# Shaping a minibinder against an S4 domain-containing protein

A tryptophan projects from a helix of the target, an RNA-binding S4 domain-containing protein from Pseudomonadota, amid a patch rich in arginine and lysine. An 86-residue helical minibinder is modelled against this patch. All structures and effects on binding described here are computational judgements from a prediction model, and none has been measured.

Target sequence: MVRLDKWLWAARFFKTRSAAQQAIEGGKVKLNGERTKPARDLKPGDTLVIHIGDHEWVIVVARLSDRRGPASVARTLYEEDPASHARRQEQVANRRLMSEPAAGRHGRPTKRERRLLERWRRSG

Starting binder sequence: MLEEFYRELERAMDLGMNGLWDKGDRMSEEEIRRVVREAVELLRRIYRKFAALGFSEELLRPLEEEIRDVREEGEELIREKREAAQ

Structure prediction before any mutation:
Amino acid sequence: MVRLDKWLWAARFFKTRSAAQQAIEGGKVKLNGERTKPARDLKPGDTLVIHIGDHEWVIVVARLSDRRGPASVARTLYEEDPASHARRQEQVANRRLMSEPAAGRHGRPTKRERRLLERWRRSG
Amino acid sequence: MLEEFYRELERAMDLGMNGLWDKGDRMSEEEIRRVVREAVELLRRIYRKFAALGFSEELLRPLEEEIRDVREEGEELIREKREAAQ
């Protein structure tokens, strides 16, 4: 048995327990099409519709976990509806067209970083 | 090395974020600050260890994210306790 609020946090939809609880109580999370409560027990196969900012996630619970792990593990806890993913990608693209910021922002890996990443990929 | 990295990260998360989620309601503000500080120190040790082994900033990013997350959770728990005391 895993509470909805803990599962959402474990799956990394929300950063804190308070954020998860507030979102559920505020109607940002629907369980099988209906409003719900933070303490509701989840089952594999349950469908969640989660609103975060302007984005909507439609997911099916794949595994239960009450432990928050790294992002790669968290993504294994659910399967996202492909249409949901496509809609979110369209929203991101539309925002870039409407408010295109200057290109070439920071965050690009350096030549050295690329070499380290490549070595890591080969060793692993 | 990658398996060891995620195992160590998972243990640090059990000390920090998972512990705060499970027990934070029963912790004093001082205990919450201590747990956050200890989790951050452990995450920084993991960062230095795997950076020395050649992990890139991209691969180490989950540690930076976790440090930010555990601090935010600690601050939120303390805020909730102060509001409940009013």

The binder presents its first and third helices to the target. Each round alters the best design so far and is compared with it.

## Round 1: R68K

Binder R68, in helix 3, lies near the target's K15, which is also positively charged. With lysine in its place, predicted affinity is essentially unchanged. The new residue finds no lasting partner, suggesting that neither basic side chain contributes much. The starting design stays.

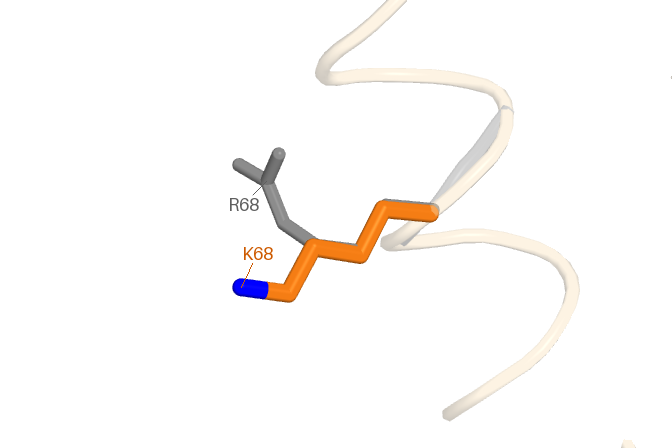
R68K, with the old side chain in gray and the new in orange; target residues, blue in the close-ups, are too distant to appear here. Throughout, dashed lines are the polar contacts of just the one model drawn; the text follows the consensus of the predictions, so the two can differ.

## Round 2: N18A+E65S

Binder N18, in helix 1, rests against target W9 and R67 and hydrogen-bonds to the backbone of target R68. Binder E65, in helix 3, only grazes target R12. Predicted affinity falls, and the pair is dropped. The model cannot place this variant reliably. Alanine lacks the amide that makes the backbone bond, a plausible cause, although the two changes are not separated.

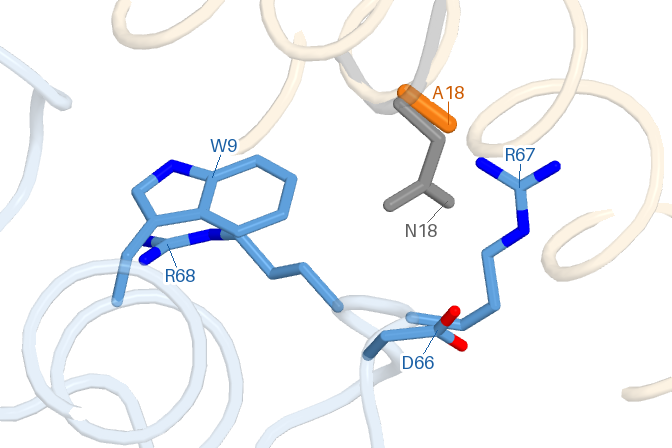
N18A overlaid on the earlier pose, with target W9, D66, R67 and R68.

## Round 3: L77M

Binder L77, in helix 3, brushes target R17. The calculation is indifferent to methionine here, so leucine remains. The more flexible chain makes no persistent target contact, and apparently little is lost with so faint a touch.

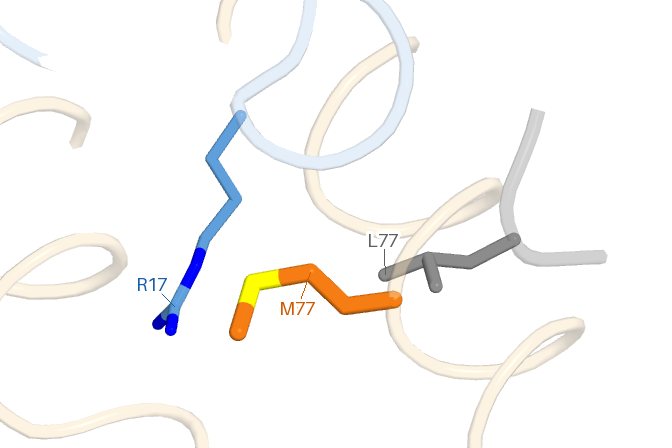
L77M beside target R17.

## Round 4: L59I

Binder L59, in helix 3, has no regular contact with the target. Predicted affinity holds about level with isoleucine, and the change is not kept. The variant's pose is uncertain, so it offers little structural insight.

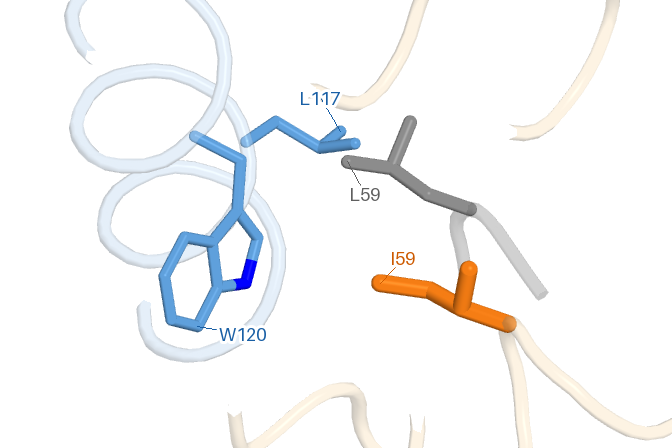
L59I with target L117 and W120.

## Round 5: W21H+S56I

Binder W21, in helix 1, lies against target D5, K6, W9 and R17, while the binder's loop residue S56 has no stable target partner. The pair is disfavored by the calculation and discarded. No dependable pose emerges. Histidine's smaller, more polar ring probably covers less of the site than the indole does, but S56I may share the blame.

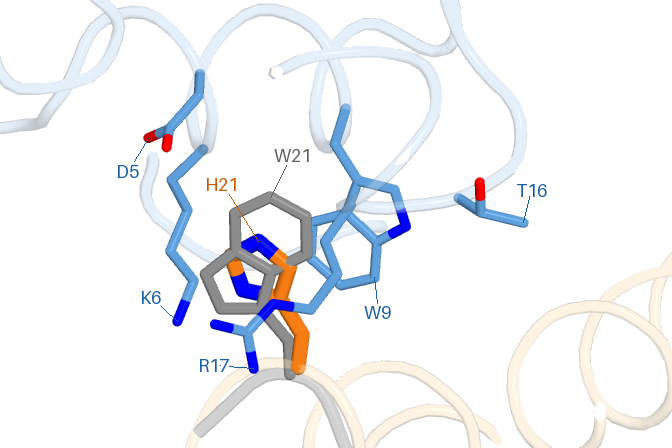
W21H overlaid on the earlier pose, among target D5, K6, W9, T16 and R17.

## Round 6: E73M

Binder E73, in helix 3, leans on target T16 and hydrogen-bonds to the backbone of target R17. Predicted affinity increases, and this variant becomes the best design so far.

M73 touches target W9 only lightly. Elsewhere, binder E76 gains a hydrogen bond to target T16, binder E80 forms a salt bridge with target R17, and binder R68 no longer sits close to target K15. A nonpolar chain may suit the tryptophan's surroundings better than a carboxylate, which is costly to strip of water. Since the direct contact is so light, the benefit may also come from a resettling of helix 3.

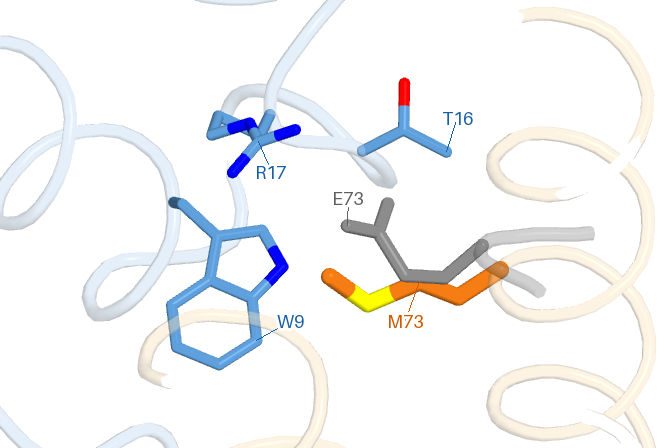
E73M with target W9, T16 and R17.

## Round 7: E80D

Binder E80, late in helix 3, now pairs with target R17. Shortening it to aspartate leaves predicted affinity about where it was, and glutamate stays. D80 has no consistent target contact, which implies that this salt bridge is dispensable.

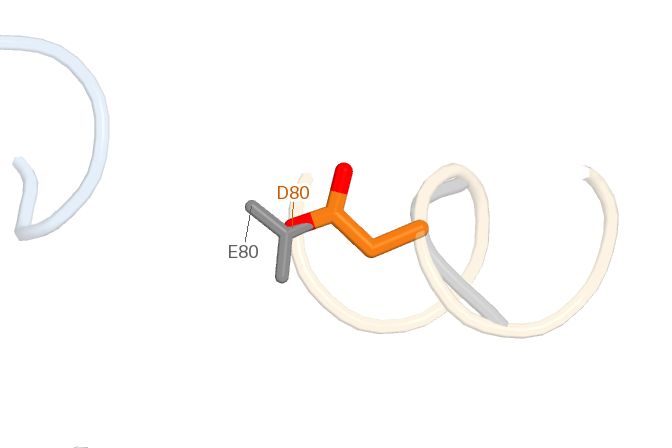
E80D, with no target residue near enough to be drawn.

## Round 8: N18P+L77E

Binder N18 nestles against target R67 and R68, still bonding to the latter's backbone, and binder L77 skims target R17. Predicted affinity decreases sharply, so neither change is retained. The model gives no trustworthy arrangement. Proline would remove the side-chain amide and probably distort helix 1, though a contribution from L77E cannot be excluded.

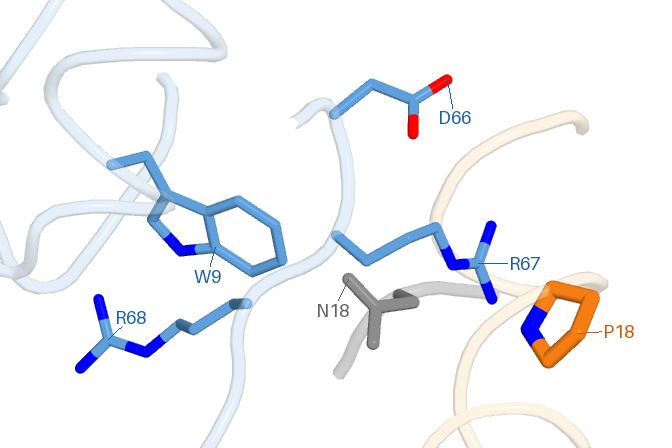
N18P overlaid on the earlier pose, with target W9, D66, R67 and R68.

## Round 9: E76H

Binder E76, in helix 3, rests on target T16 and hydrogen-bonds to both T16 and S18. Histidine is neither favored nor disfavored by the calculation, and it is not adopted.

H76 keeps the packing with T16 and the bond to S18. Binder W21 gains contact with target T16 and a backbone hydrogen bond to target R17, while the salt bridges from binder D69 to target R68 and binder E80 to target R17 disappear. Position 76 seems to need hydrogen-bonding ability more than negative charge.

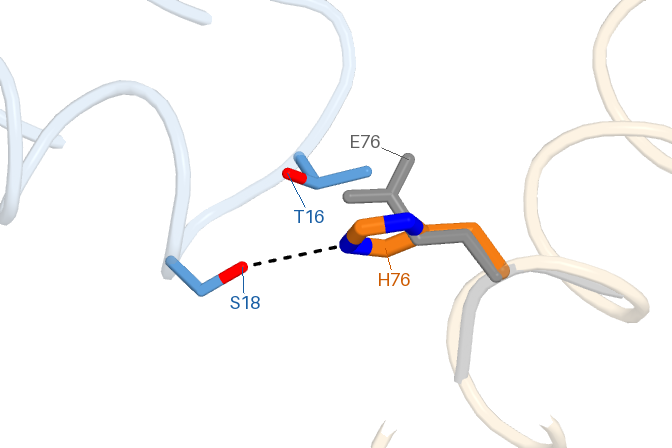
E76H with target T16 and S18.

## Round 10: W21I

In the best design so far, binder W21 contacts target K6, W9 and R17. With isoleucine, predicted affinity falls steeply, and tryptophan is retained. The variant cannot be positioned with any certainty. Because this change stands alone, it shows that hydrophobicity is not enough here. A broad, flat indole can probably span the target's tryptophan and the neighboring basic side chains as a short, branched group cannot.

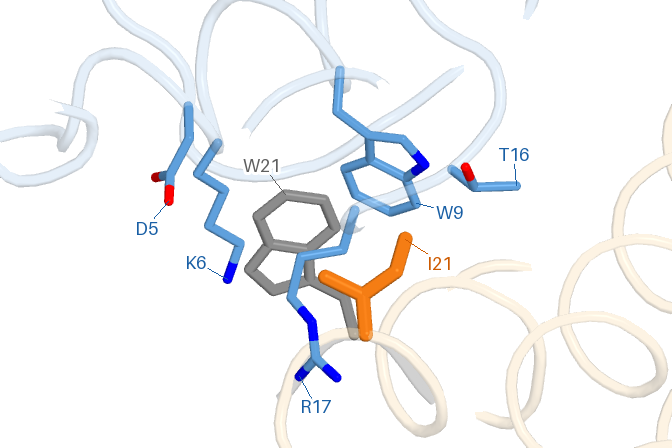
W21I overlaid on the earlier pose, among target D5, K6, W9, T16 and R17.

## Round 11: E72K+E76I

In helix 3, binder E72 forms a salt bridge with target K15, and binder E76 contacts target T16 and hydrogen-bonds to T16 and S18. The calculation strongly disfavors the combination, which is set aside. Its binding geometry is unresolved. Lysine would put a positive charge near K15, and isoleucine cannot bond to the target's hydroxyl groups, so either or both could be responsible.

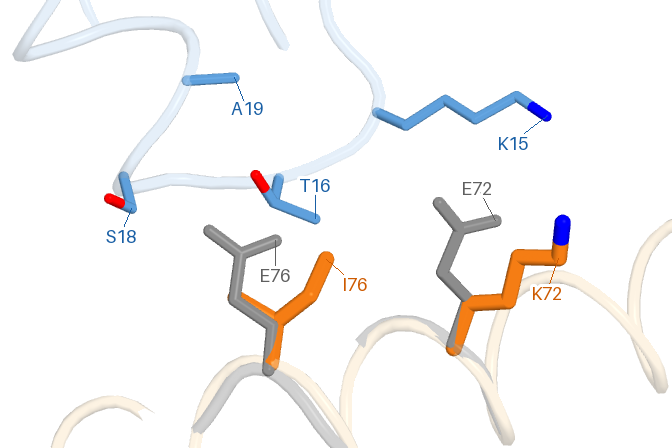
E72K+E76I overlaid on the earlier pose, with target K15, T16, S18 and A19.

## Round 12: D22I

Binder D22, in helix 1, makes salt bridges with target K6 and R67. Predicted affinity decreases with isoleucine, so aspartate stays. I22 does not engage the target steadily, and binder N18 loses its packing against target R68. Unlike the charge pairing at position 80, this one appears to matter, perhaps by steadying helix 1 beside W21.

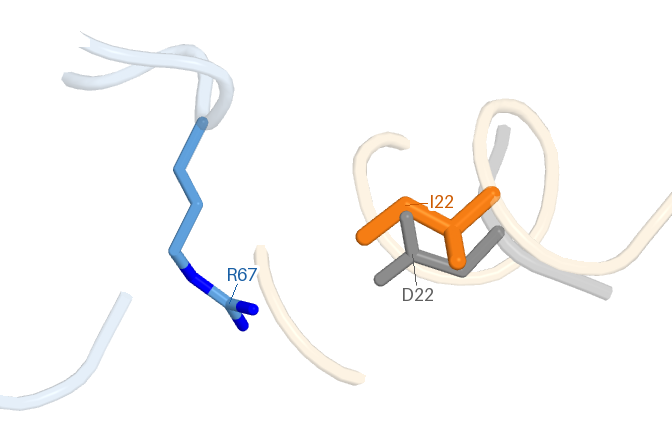
D22I beside target R67.

## Round 13: L77F

Binder L77 still makes only glancing contact with target R17. With phenylalanine, predicted affinity rises, and the change joins E73M in the best design so far.

F77 lies against R17, and binder M73 now sits more fully on target W9. Farther away, binder E3 gains contact with target L116 and a salt bridge to target R119. An aromatic face suits arginine's long chain and flat, charged head, which may explain why phenylalanine helps where methionine does not.

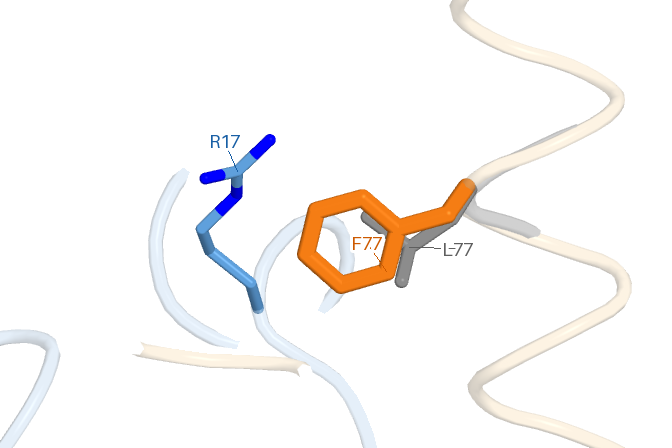
L77F beside target R17.

## Round 14: M17A+E76D

Binder M17, in helix 1, contacts target W9 and R68, while binder E76 rests on target T16 and hydrogen-bonds to it. Predicted affinity increases substantially, and both changes are carried forward.

A17 still meets W9. D76 fits against target T16 and S18, bonding to both the side chain and the backbone of S18. Binder M73 adds contact with T16, although binder E3 loses its salt bridge to target R119. The shorter carboxylate may be better placed to cap the target helix around S18, and alanine may allow a closer approach to W9. Neither change is tested alone, so the credit belongs to the pair.

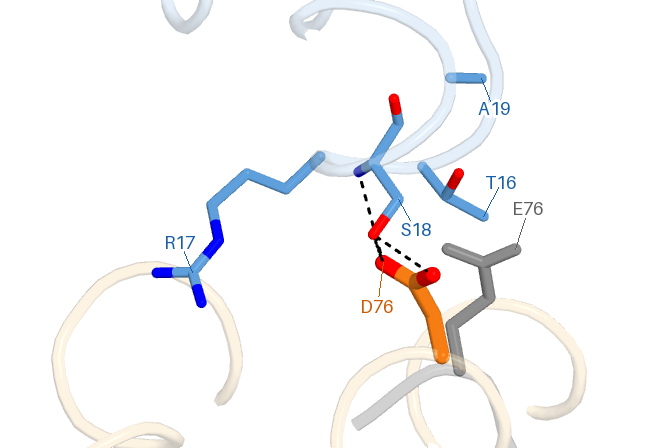
E76D with target T16, R17, S18 and A19.

## Round 15: W21Q+M73Q

Binder W21 covers target D5, K6, W9 and R17, and binder M73 contacts target W9 and T16. Predicted affinity falls a long way, and the earlier residues are kept.

Q21 retains only W9 and R17, and Q73 only W9. Binder A17 leaves target W9, and the salt bridges from binder D22 to target K6 and binder D25 to target R17 are lost. New contacts from binder E72 to target K15 and binder D76 to target T16 evidently do not compensate. Polar amides probably cover this surface poorly. Round 10 makes the loss of W21 a likely cause, but the share due to M73Q is unknown.

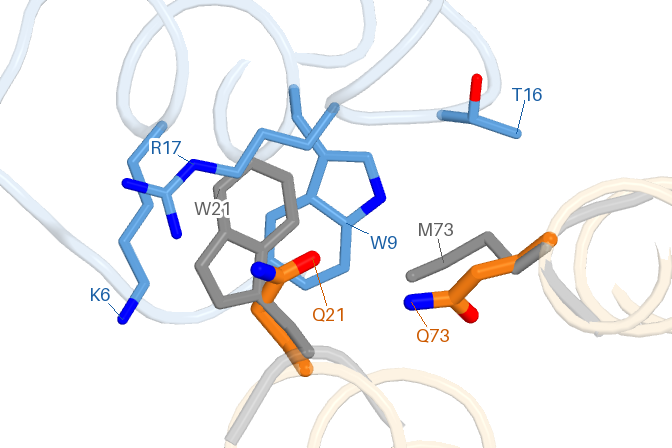
W21Q+M73Q with target K6, W9, T16 and R17.

## Round 16: D14S+E58K

Binder D14, in helix 1, forms a salt bridge with target R67, whereas binder E58, in helix 3, has no enduring target contact. Predicted affinity hardly moves, and the pair is not adopted.

S14 just reaches R67, and K58 remains unengaged. Binder M13 trades target R68 for W120, and binder Y6 loses target P70. The D14 salt bridge seems expendable, unless the other shifts mask its loss.

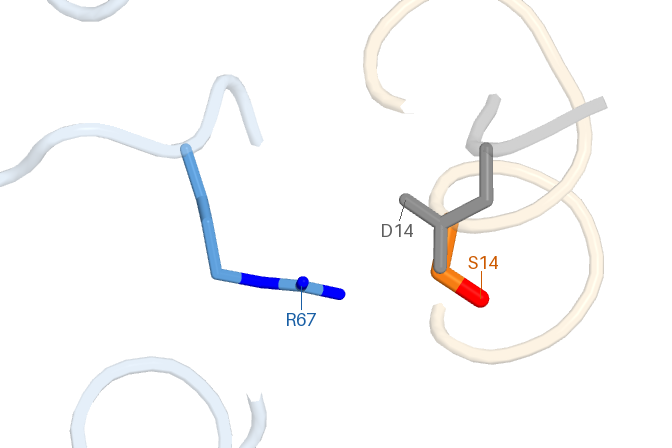
D14S beside target R67.

## The resulting design

The best design overall comes from round 14 and carries M17A+E73M+E76D+L77F. Its predicted affinity is far above that of the start, and its interface is modelled with confidence.

Final binder sequence: MLEEFYRELERAMDLGANGLWDKGDRMSEEEIRRVVREAVELLRRIYRKFAALGFSEELLRPLEEEIRDVREMGEDFIREKREAAQ

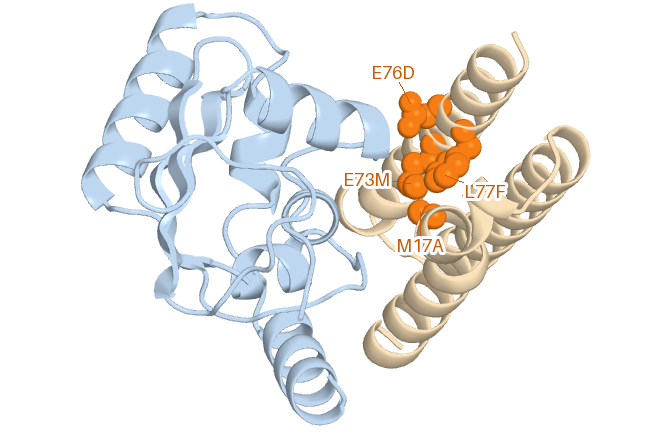
The final complex, with the target in pale blue, the binder in pale orange and side chains that differ from the start as orange spheres.

## What the target wants from a binder

The predictions favor a nonpolar and aromatic center around target W9 and R17. Tryptophan at binder position 21 is the clearest requirement, supported by methionine at 73 and phenylalanine at 77. Alanine at 17 and aspartate at 76 are favored together, the first against target W9 and the second hydrogen-bonded to target S18. Asparagine at 18 appears worth keeping for its bond to the backbone of target R68, although it is only ever changed alongside another residue.

Around this center, the predictions favor aspartate at 22, facing target K6. Binder D25, E66 and D69 pair with target arginines, and binder Y6, L9 and M13 cover the target's R68–P70 loop, but none of these is tested directly. The salt bridges from binder positions 14 and 80 seem optional.

The calculations argue against a smaller side chain at 21 and against replacing the acid at 22 with a hydrophobe. Less certainly, because the evidence comes from paired changes, they discourage alanine or proline at 18, a positive charge at 72, and a side chain at 76 that cannot form hydrogen bonds.